The target is a DUF5615 domain-containing protein from Haliscomenobacteraceae.

Target sequence: MSDIQFYLDEHIPKAVAKGLKQRGIEVFTCVELNSLGFSDVQHLTLAQQNMWVMVTQDNDFLILHAQGFQHTGIVFVTRPLNIGEFIHGLLLVHEILSNEEMIGHVEFL

Starting nanobody, numbered sequentially along the chain: QVQLQESGGGLVQAGGSLRLSCAASGNTSSIYMYGWYRQAPGKEREFVAAIFRNGDTVYADSVKGRFTISRDNAKNTVYLQMNSLKPEDTAVYYCASENLQYWGQGTQVTVSS

Predicted starting complex, target first:
């Protein structure tokens, strides 16, 4: 059973990544990985190869999920969240669910 | 827990129309996406169409322009209107929420020439 590691969509505020890292959670961003400009498939493929949970507000990732794209977890943000709400929601997901439980699943914030 | 029940399948001639229903019960307020899938004999289950909570829809290329997914919130029911049916549309049709681990019994659609 492994702790969730998050991969954040480029549109998620950098302060969210910083706040999660300060709380001891493994988080990766497109800037750090030089993956800005990747297609949605490339982003999900990168996350899958590393067993990361994709965090996104983009419906295109839900469409890929619905079409049967194999992935290692998606957290989908259904409405605008402030920084605190974002961090709190992701902390709860990290605390309640394992990396293994997230495989093929979508959690909604 | 959500229960999904498909209905409306049957035998229809090529070029005909059929409307499938997916009745949802239980904690339906938690569902963000409803999808229709189909499985022909000897083939893998494939995506047909989906409708999201915000009303957005998406279709497989093979059914675009012929099939329409819709939702009646008052009845907690999702529909798949299938027009201009072809023999290759013959399959068992399933509805599912975004949690693709749980599937209904499916409803058989058979399109004859």

Every structure and every change in binding described here comes from computation, not from experiment.

What happens with phenylalanine in place of the nanobody's Glu98, a CDR3 residue that rests on the target's Phe108 and makes a backbone hydrogen bond to its His65? The mutant scores far below the starting design, which remains the template, the best design so far. No reliable binding pose emerges; perhaps the ring is too bulky here.

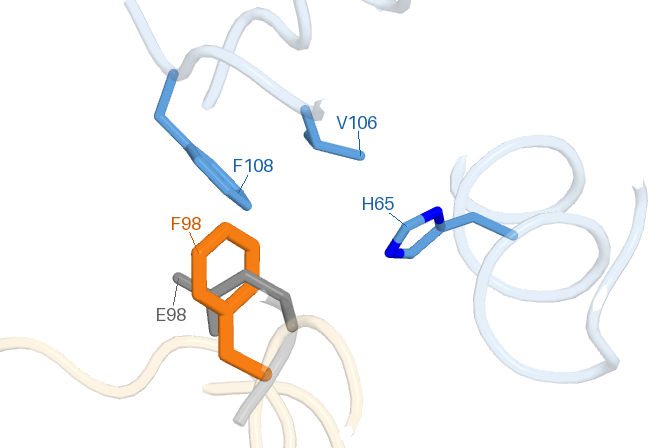
Phenylalanine (orange) in place of Glu98 (gray), with the target's His65, Val106 and Phe108 in blue. Here and below, any dashes link polar atoms that lie close in one sampled model; the discussion ignores those that don't recur across predictions.

What about phenylalanine in place of Met33, in CDR1, where methionine lies against the target's Ala66? This mutant scores above the template and takes its place. The ring keeps that contact and adds the target's His65, which probably outweighs a lost hydrogen bond between binder Asp56 and target Asn59.

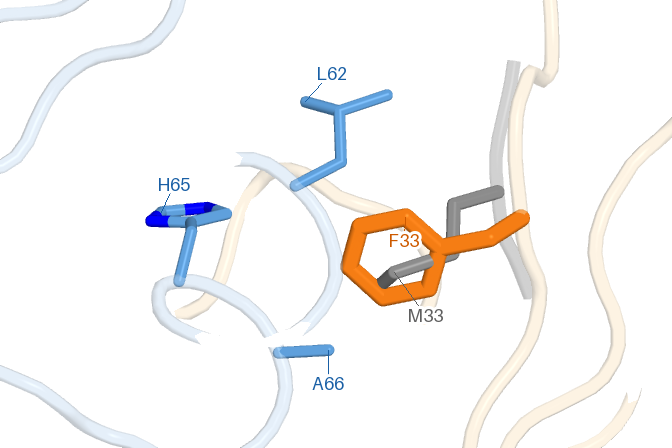
Phenylalanine in place of Met33, with the target's Leu62, His65 and Ala66.

In CDR2, Val58 touches the target's Ile63, so how does tyrosine in place of Val58 fare? It scores below the template, and valine stays. Tyrosine reaches the target's Asn59 as well as Ile63, and hydrogen bonds form elsewhere, while binder Leu100 leaves target His65. These contacts do not readily explain the decline.

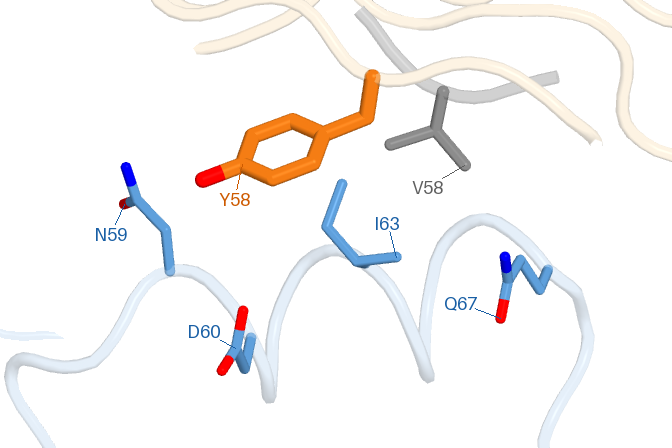
Tyrosine in place of Val58, with the target's Asn59, Asp60, Ile63 and Gln67.

Suppose we put histidine in place of Tyr32 (CDR1), leucine in place of Phe52 (CDR2) and aspartate in place of Glu98? On the target, the tyrosine touches Thr78 and Phe108, the phenylalanine Leu62 and Ile63, and the glutamate His65 and Phe108. The combination scores above the template, and all three replacements carry forward. His32 and Asp98 keep their predecessors' partners, while Leu52 trades the target's Leu62 for Asn59. Binder Asn99 gains hydrogen bonds to the target's His105 and Val106 backbone, which may help, though no single replacement can take the credit.

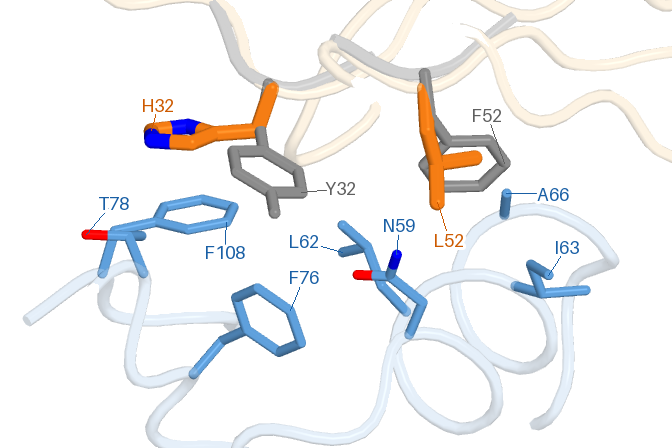
Histidine in place of Tyr32 and leucine in place of Phe52, with the target's Asn59, Leu62, Ile63, Ala66, Phe76, Thr78 and Phe108.

Binder Phe33 now covers the target's Leu62, His65 and Ala66. What does methionine in place of Phe33 do? The mutant scores far below the template and is dropped. Methionine only grazes target His65, suggesting that this pose relies on the broad ring to cover the helix.

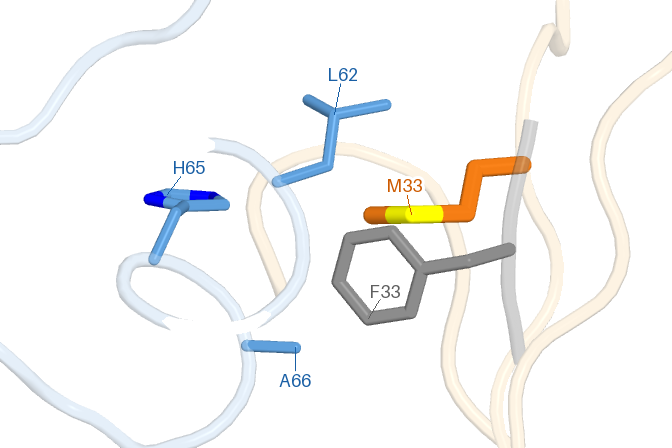
Methionine in place of Phe33, with the target's Leu62, His65 and Ala66.

And with alanine in place of Phe33, phenylalanine in place of Leu52 and isoleucine in place of Leu100? Phe33 covers that same patch, Leu52 meets the target's Asn59 and Ile63, and Leu100, in CDR3, brushes its His65 and Ala66. The template stays, as this mutant scores far below it. It cannot be placed on the target with confidence. Shrinking the ring at 33 to a methyl group is a plausible cause, but is not tested alone.

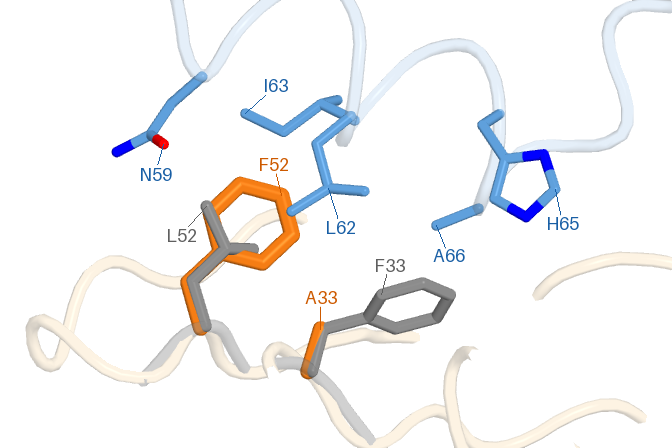
Phenylalanine in place of Leu52 and alanine in place of Phe33, overlaid on the earlier pose, with the target's Asn59, Leu62, Ile63, His65 and Ala66.

Within CDR2, what follows from phenylalanine in place of Leu52 and tyrosine in place of Asp56? The leucine lies on the target's Asn59 and Ile63, while the aspartate hardly reaches Asn59. The pair scores above the template and succeeds it. The nanobody shifts, bringing Phe52 onto the target's Leu62, His65 and Phe108. Tyr56 hydrogen-bonds to target Asn59 and nestles against it and Leu62, Phe76, Thr78 and Phe108. Framework Phe47 gains target Ile63, while binder Phe33 leaves target Leu62. Together, the new rings probably help by burying a largely nonpolar surface spanning helix and strands.

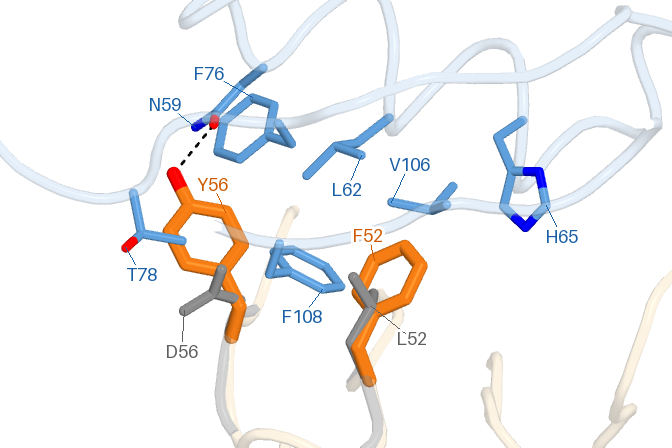
Phenylalanine in place of Leu52 and tyrosine in place of Asp56, the old binder overlaid on the new pose, with the target's Asn59, Leu62, His65, Phe76, Thr78, Val106 and Phe108.

Binder Val58 now sits against the target's Asn59, Leu62 and Ile63, and binder Tyr59 skims that isoleucine. How about tyrosine in place of Val58 with histidine in place of Tyr59? Scoring far below the template, this mutant is set aside. The pose moves, Tyr58 holds only target Ile63, His59 finds no stable partner, and Tyr56 loses its hydrogen bond. The larger residue at 58 may be displacing the loop.

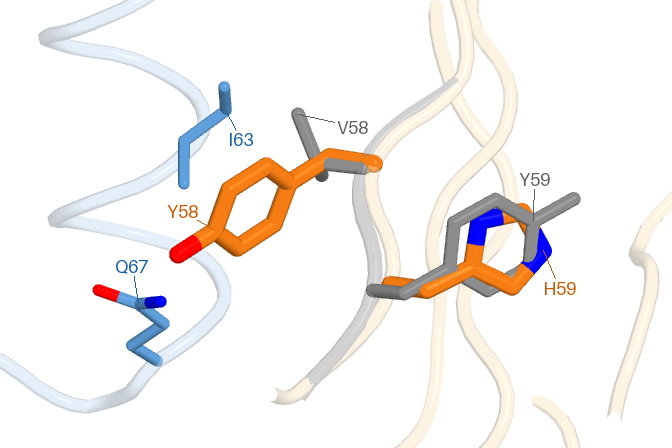
Tyrosine in place of Val58 and histidine in place of Tyr59, in the new pose, with the target's Ile63 and Gln67.

What of methionine in place of Tyr56 and tyrosine in place of Leu100? Tyr56 spans the target from Asn59 to Phe108, whereas Leu100 only brushes its Ala66, Gln67 and Gly68. The result scores below the template, which stands. Tyr100 hydrogen-bonds to the target's backbone at His65 and Ala66, but in a shifted pose Met56 touches just its Asn59 and Ile63. The new bonds apparently cannot repay the lost aromatic packing.

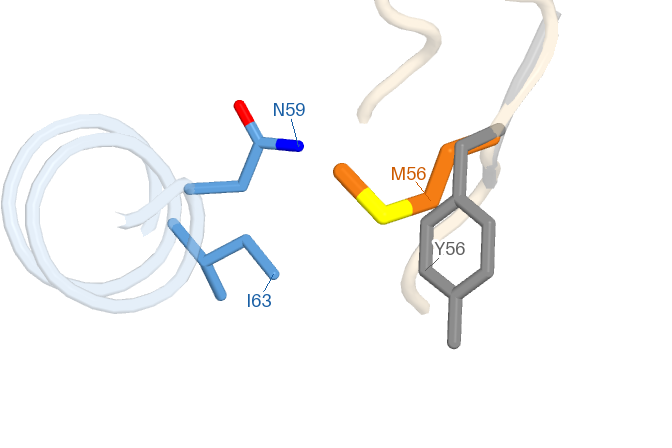
Methionine in place of Tyr56, in the new pose, with the target's Asn59 and Ile63.

How does CDR2 take histidine in place of Asn54, phenylalanine in place of Tyr56 and isoleucine in place of Tyr59? Asn54 leans on target Phe108, Tyr56 bonds to target Asn59 amid its broad packing, and Tyr59 grazes target Ile63. The mutant scores far below the template and goes no further. As the nanobody moves, His54 takes the target's Phe76, Thr78 and Phe108, Phe56 keeps to the helix, and Ile59 makes no lasting contact. The missing hydroxyl at 56 may matter, though the replacements cannot be separated.

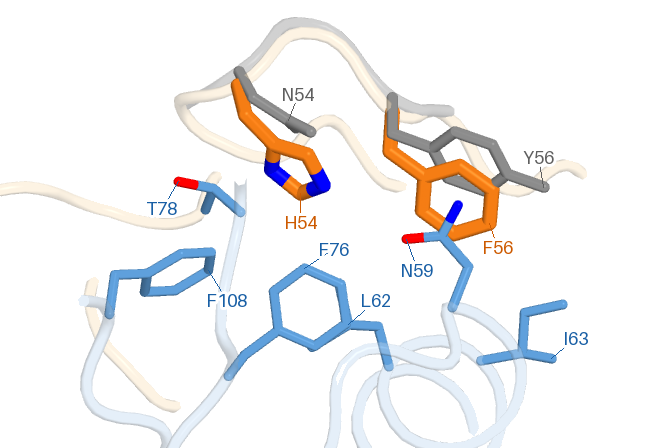
Phenylalanine in place of Tyr56 and histidine in place of Asn54, in the new pose, with the target's Asn59, Leu62, Ile63, Phe76, Thr78 and Phe108.

Where do we land with methionine in place of Phe33, aspartate in place of Tyr56 and asparagine in place of Asp98? Phe33 touches the target's His65 and Ala66, Tyr56 bridges its helix and strands, and Asp98 now has no steady partner. This scores far below the template, so nothing is kept. Met33 retains target Ala66 and Asn98 makes a backbone hydrogen bond to target His65, but Asp56 scarcely reaches the target's Asn59 and Phe76. A short, charged side chain probably suits that mostly nonpolar patch poorly.

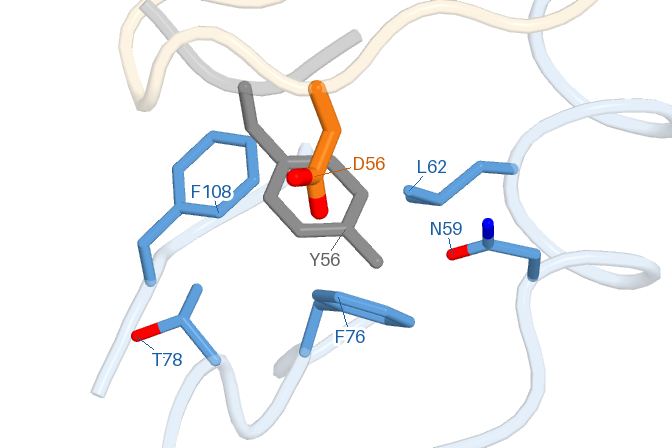
Aspartate in place of Tyr56, with the target's Asn59, Leu62, Phe76, Thr78 and Phe108.

What if methionine in place of Phe33 and aspartate in place of Tyr56 come instead with tyrosine in place of His32, which currently lacks any stable contact? Again the mutant scores far below the template and is discarded. Tyr32 occupies the target's Leu62, Phe76, Thr78 and Phe108, and Asp56 bonds to its Asn59, but the pose changes and binder Phe52 leaves target His65 and Phe108. Covering this patch from CDR1 seems a poor substitute for covering it from CDR2.

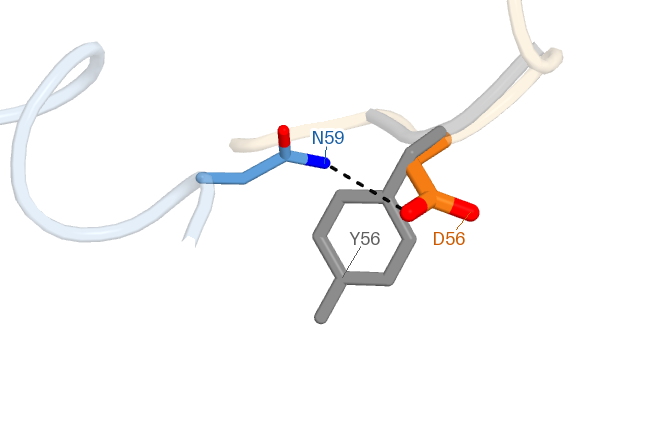
Aspartate in place of Tyr56, in the new pose, with the target's Asn59.

How does tyrosine in place of Val58 do alone, now that valine contacts the target's Asn59, Leu62 and Ile63? It scores far below the template, which keeps valine. Tyrosine retains only target Ile63, and the shifted nanobody loses contacts through Phe47 and Phe52. So this replacement is damaging even with binder Tyr59 intact, probably through its bulk.

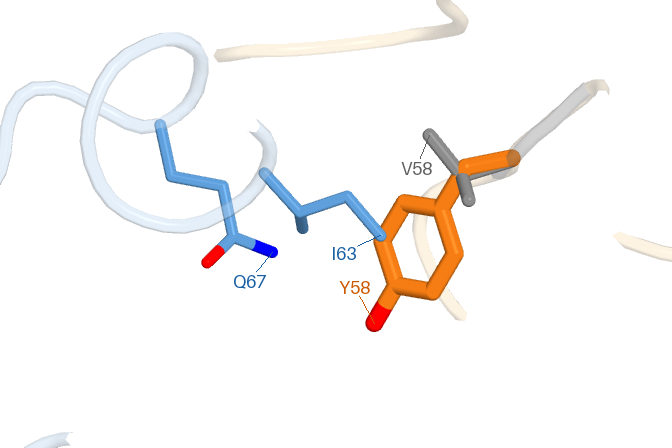
Tyrosine in place of Val58, in the new pose, with the target's Ile63 and Gln67.

What comes of leucine in place of Phe33 and methionine in place of Phe52? Both rings touch the target's His65, the first also its Ala66, the second its Leu62 and Phe108. The pair scores far below the template and is not adopted. In an altered pose, Leu33 merely skims the helix, Met52 lies on the target's Asn59 and Leu62, and Tyr56 loses its hydrogen bond. Hydrophobicity alone seems insufficient at one or both positions.

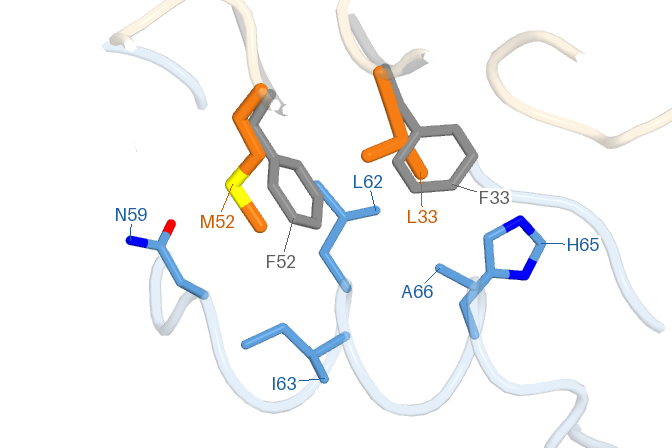
Methionine in place of Phe52 and leucine in place of Phe33, in the new pose, with the target's Asn59, Leu62, Ile63, His65 and Ala66.

And valine in place of Phe52 with proline in place of Tyr56, where both old residues contact the target's Leu62 and Phe108? The template holds, with this mutant scoring far below it. The nanobody repositions, Val52 hardly meets the target, and Pro56 rests only on target Asn59. Smaller side chains likely leave the patch uncovered, and proline may also distort the loop.

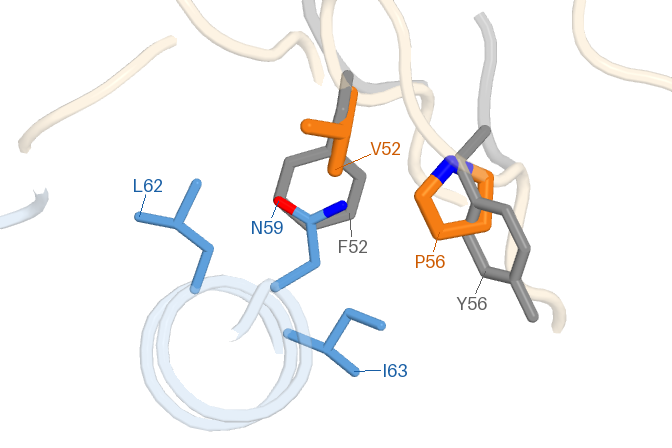
Proline in place of Tyr56 and valine in place of Phe52, in the new pose, with the target's Asn59, Leu62 and Ile63.

What would you expect from histidine in place of Val58, against the target's Asn59, Leu62 and Ile63? It scores far below the template, and valine remains. There is no trustworthy pose to inspect, but a larger, polar ring plausibly fits badly against the helix.

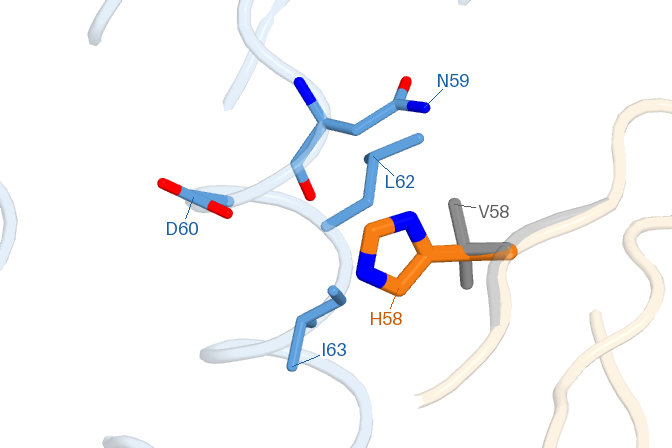
Histidine in place of Val58, overlaid on the earlier pose, with the target's Asn59, Asp60, Leu62 and Ile63.

On this template, binder Phe33 touches the target's His65 and Ala66. How does methionine in place of Phe33 fare by itself? It scores above the template and becomes the new one. Met33 keeps only target Ala66, and binder Leu100 settles on target Gly68. The same replacement was costly earlier, but Phe52 now covers target His65, which may make the ring at 33 dispensable. The contacts say little about why methionine actually does better.

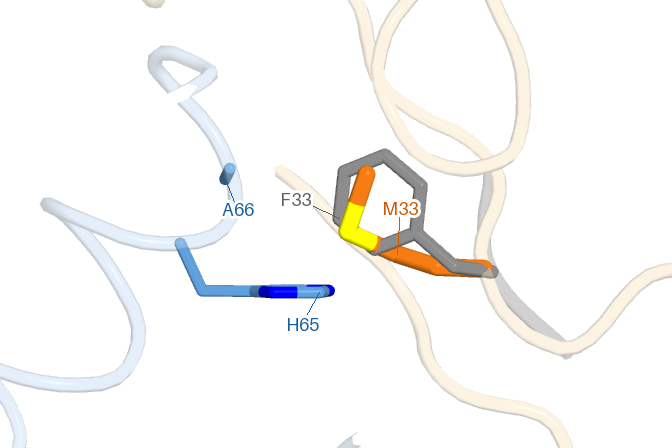
Methionine in place of Phe33, with the target's His65 and Ala66.

What about glutamine in place of Val58 and tryptophan in place of Tyr59? Valine still meets the target's Asn59, Leu62 and Ile63, and tyrosine brushes the last of these. The mutant scores far below the template and is left behind. Gln58 loses target Ile63, which Trp59 only grazes, and Tyr56 stops packing against target Asn59. A longer, polar side chain at 58 may be responsible, though it is not isolated.

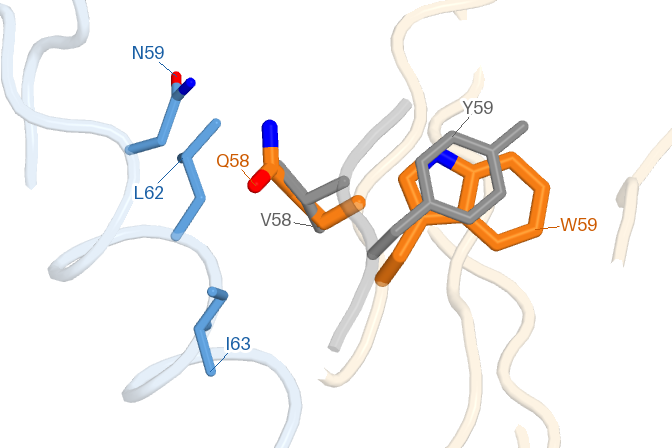
Glutamine in place of Val58 and tryptophan in place of Tyr59, with the target's Asn59, Leu62 and Ile63.

How does that same stretch of helix receive alanine in place of Val58? This mutant scores far below the template, which is unchanged. Alanine reaches only target Ile63, and the pose slips, taking Phe47 off that residue and Phe52 off the target's His65 and Val106. A methyl group is probably too small to hold the nanobody in position.

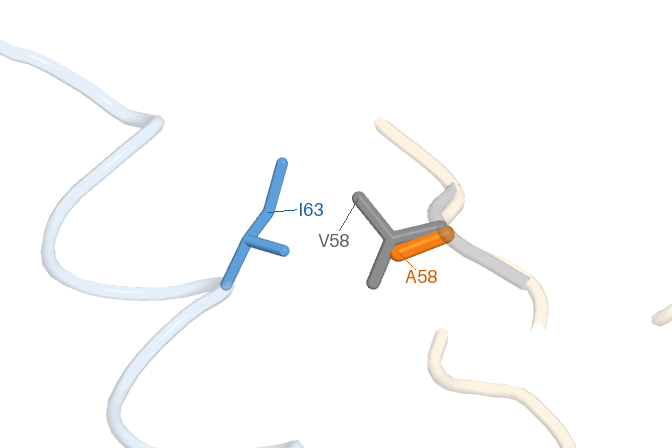
Alanine in place of Val58, in the new pose, with the target's Ile63.

The best design overall is therefore the template with Met33 restored, which scores far above the start in predicted binding. It carries histidine in place of Tyr32, tyrosine in place of Asp56 and aspartate in place of Glu98, and its interface is modelled with confidence.

Final sequence: QVQLQESGGGLVQAGGSLRLSCAASGNTSSIHMYGWYRQAPGKEREFVAAIFRNGYTVYADSVKGRFTISRDNAKNTVYLQMNSLKPEDTAVYYCASDNLQYWGQGTQVTVSS

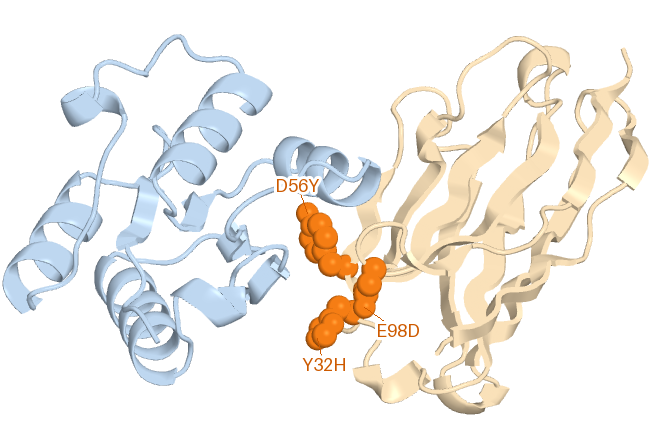
The final complex, with the target in pale blue, the nanobody in pale orange and side chains that differ from the start as orange spheres.

So what does this target want from a binder? The predictions favor an interface carried by CDR2. They prefer tyrosine at 56, with a ring to cover the target's Leu62, Phe76, Thr78 and Phe108 and a hydrogen bond to its Asn59, alongside phenylalanine at 52, against its Leu62, His65, Val106 and Phe108. At 58 they favor compact, branched, nonpolar valine. Framework Tyr37 bonds to the backbone of target Ala66, and Phe47 lies along the same helix, though neither is varied. Position 33 depends on context, with phenylalanine preferred before the CDR2 rings are both present and methionine afterward. The predictions argue against giving up those rings for smaller, flexible or charged side chains, against making residue 58 larger, smaller or polar, and, at least in the starting design, against phenylalanine at 98.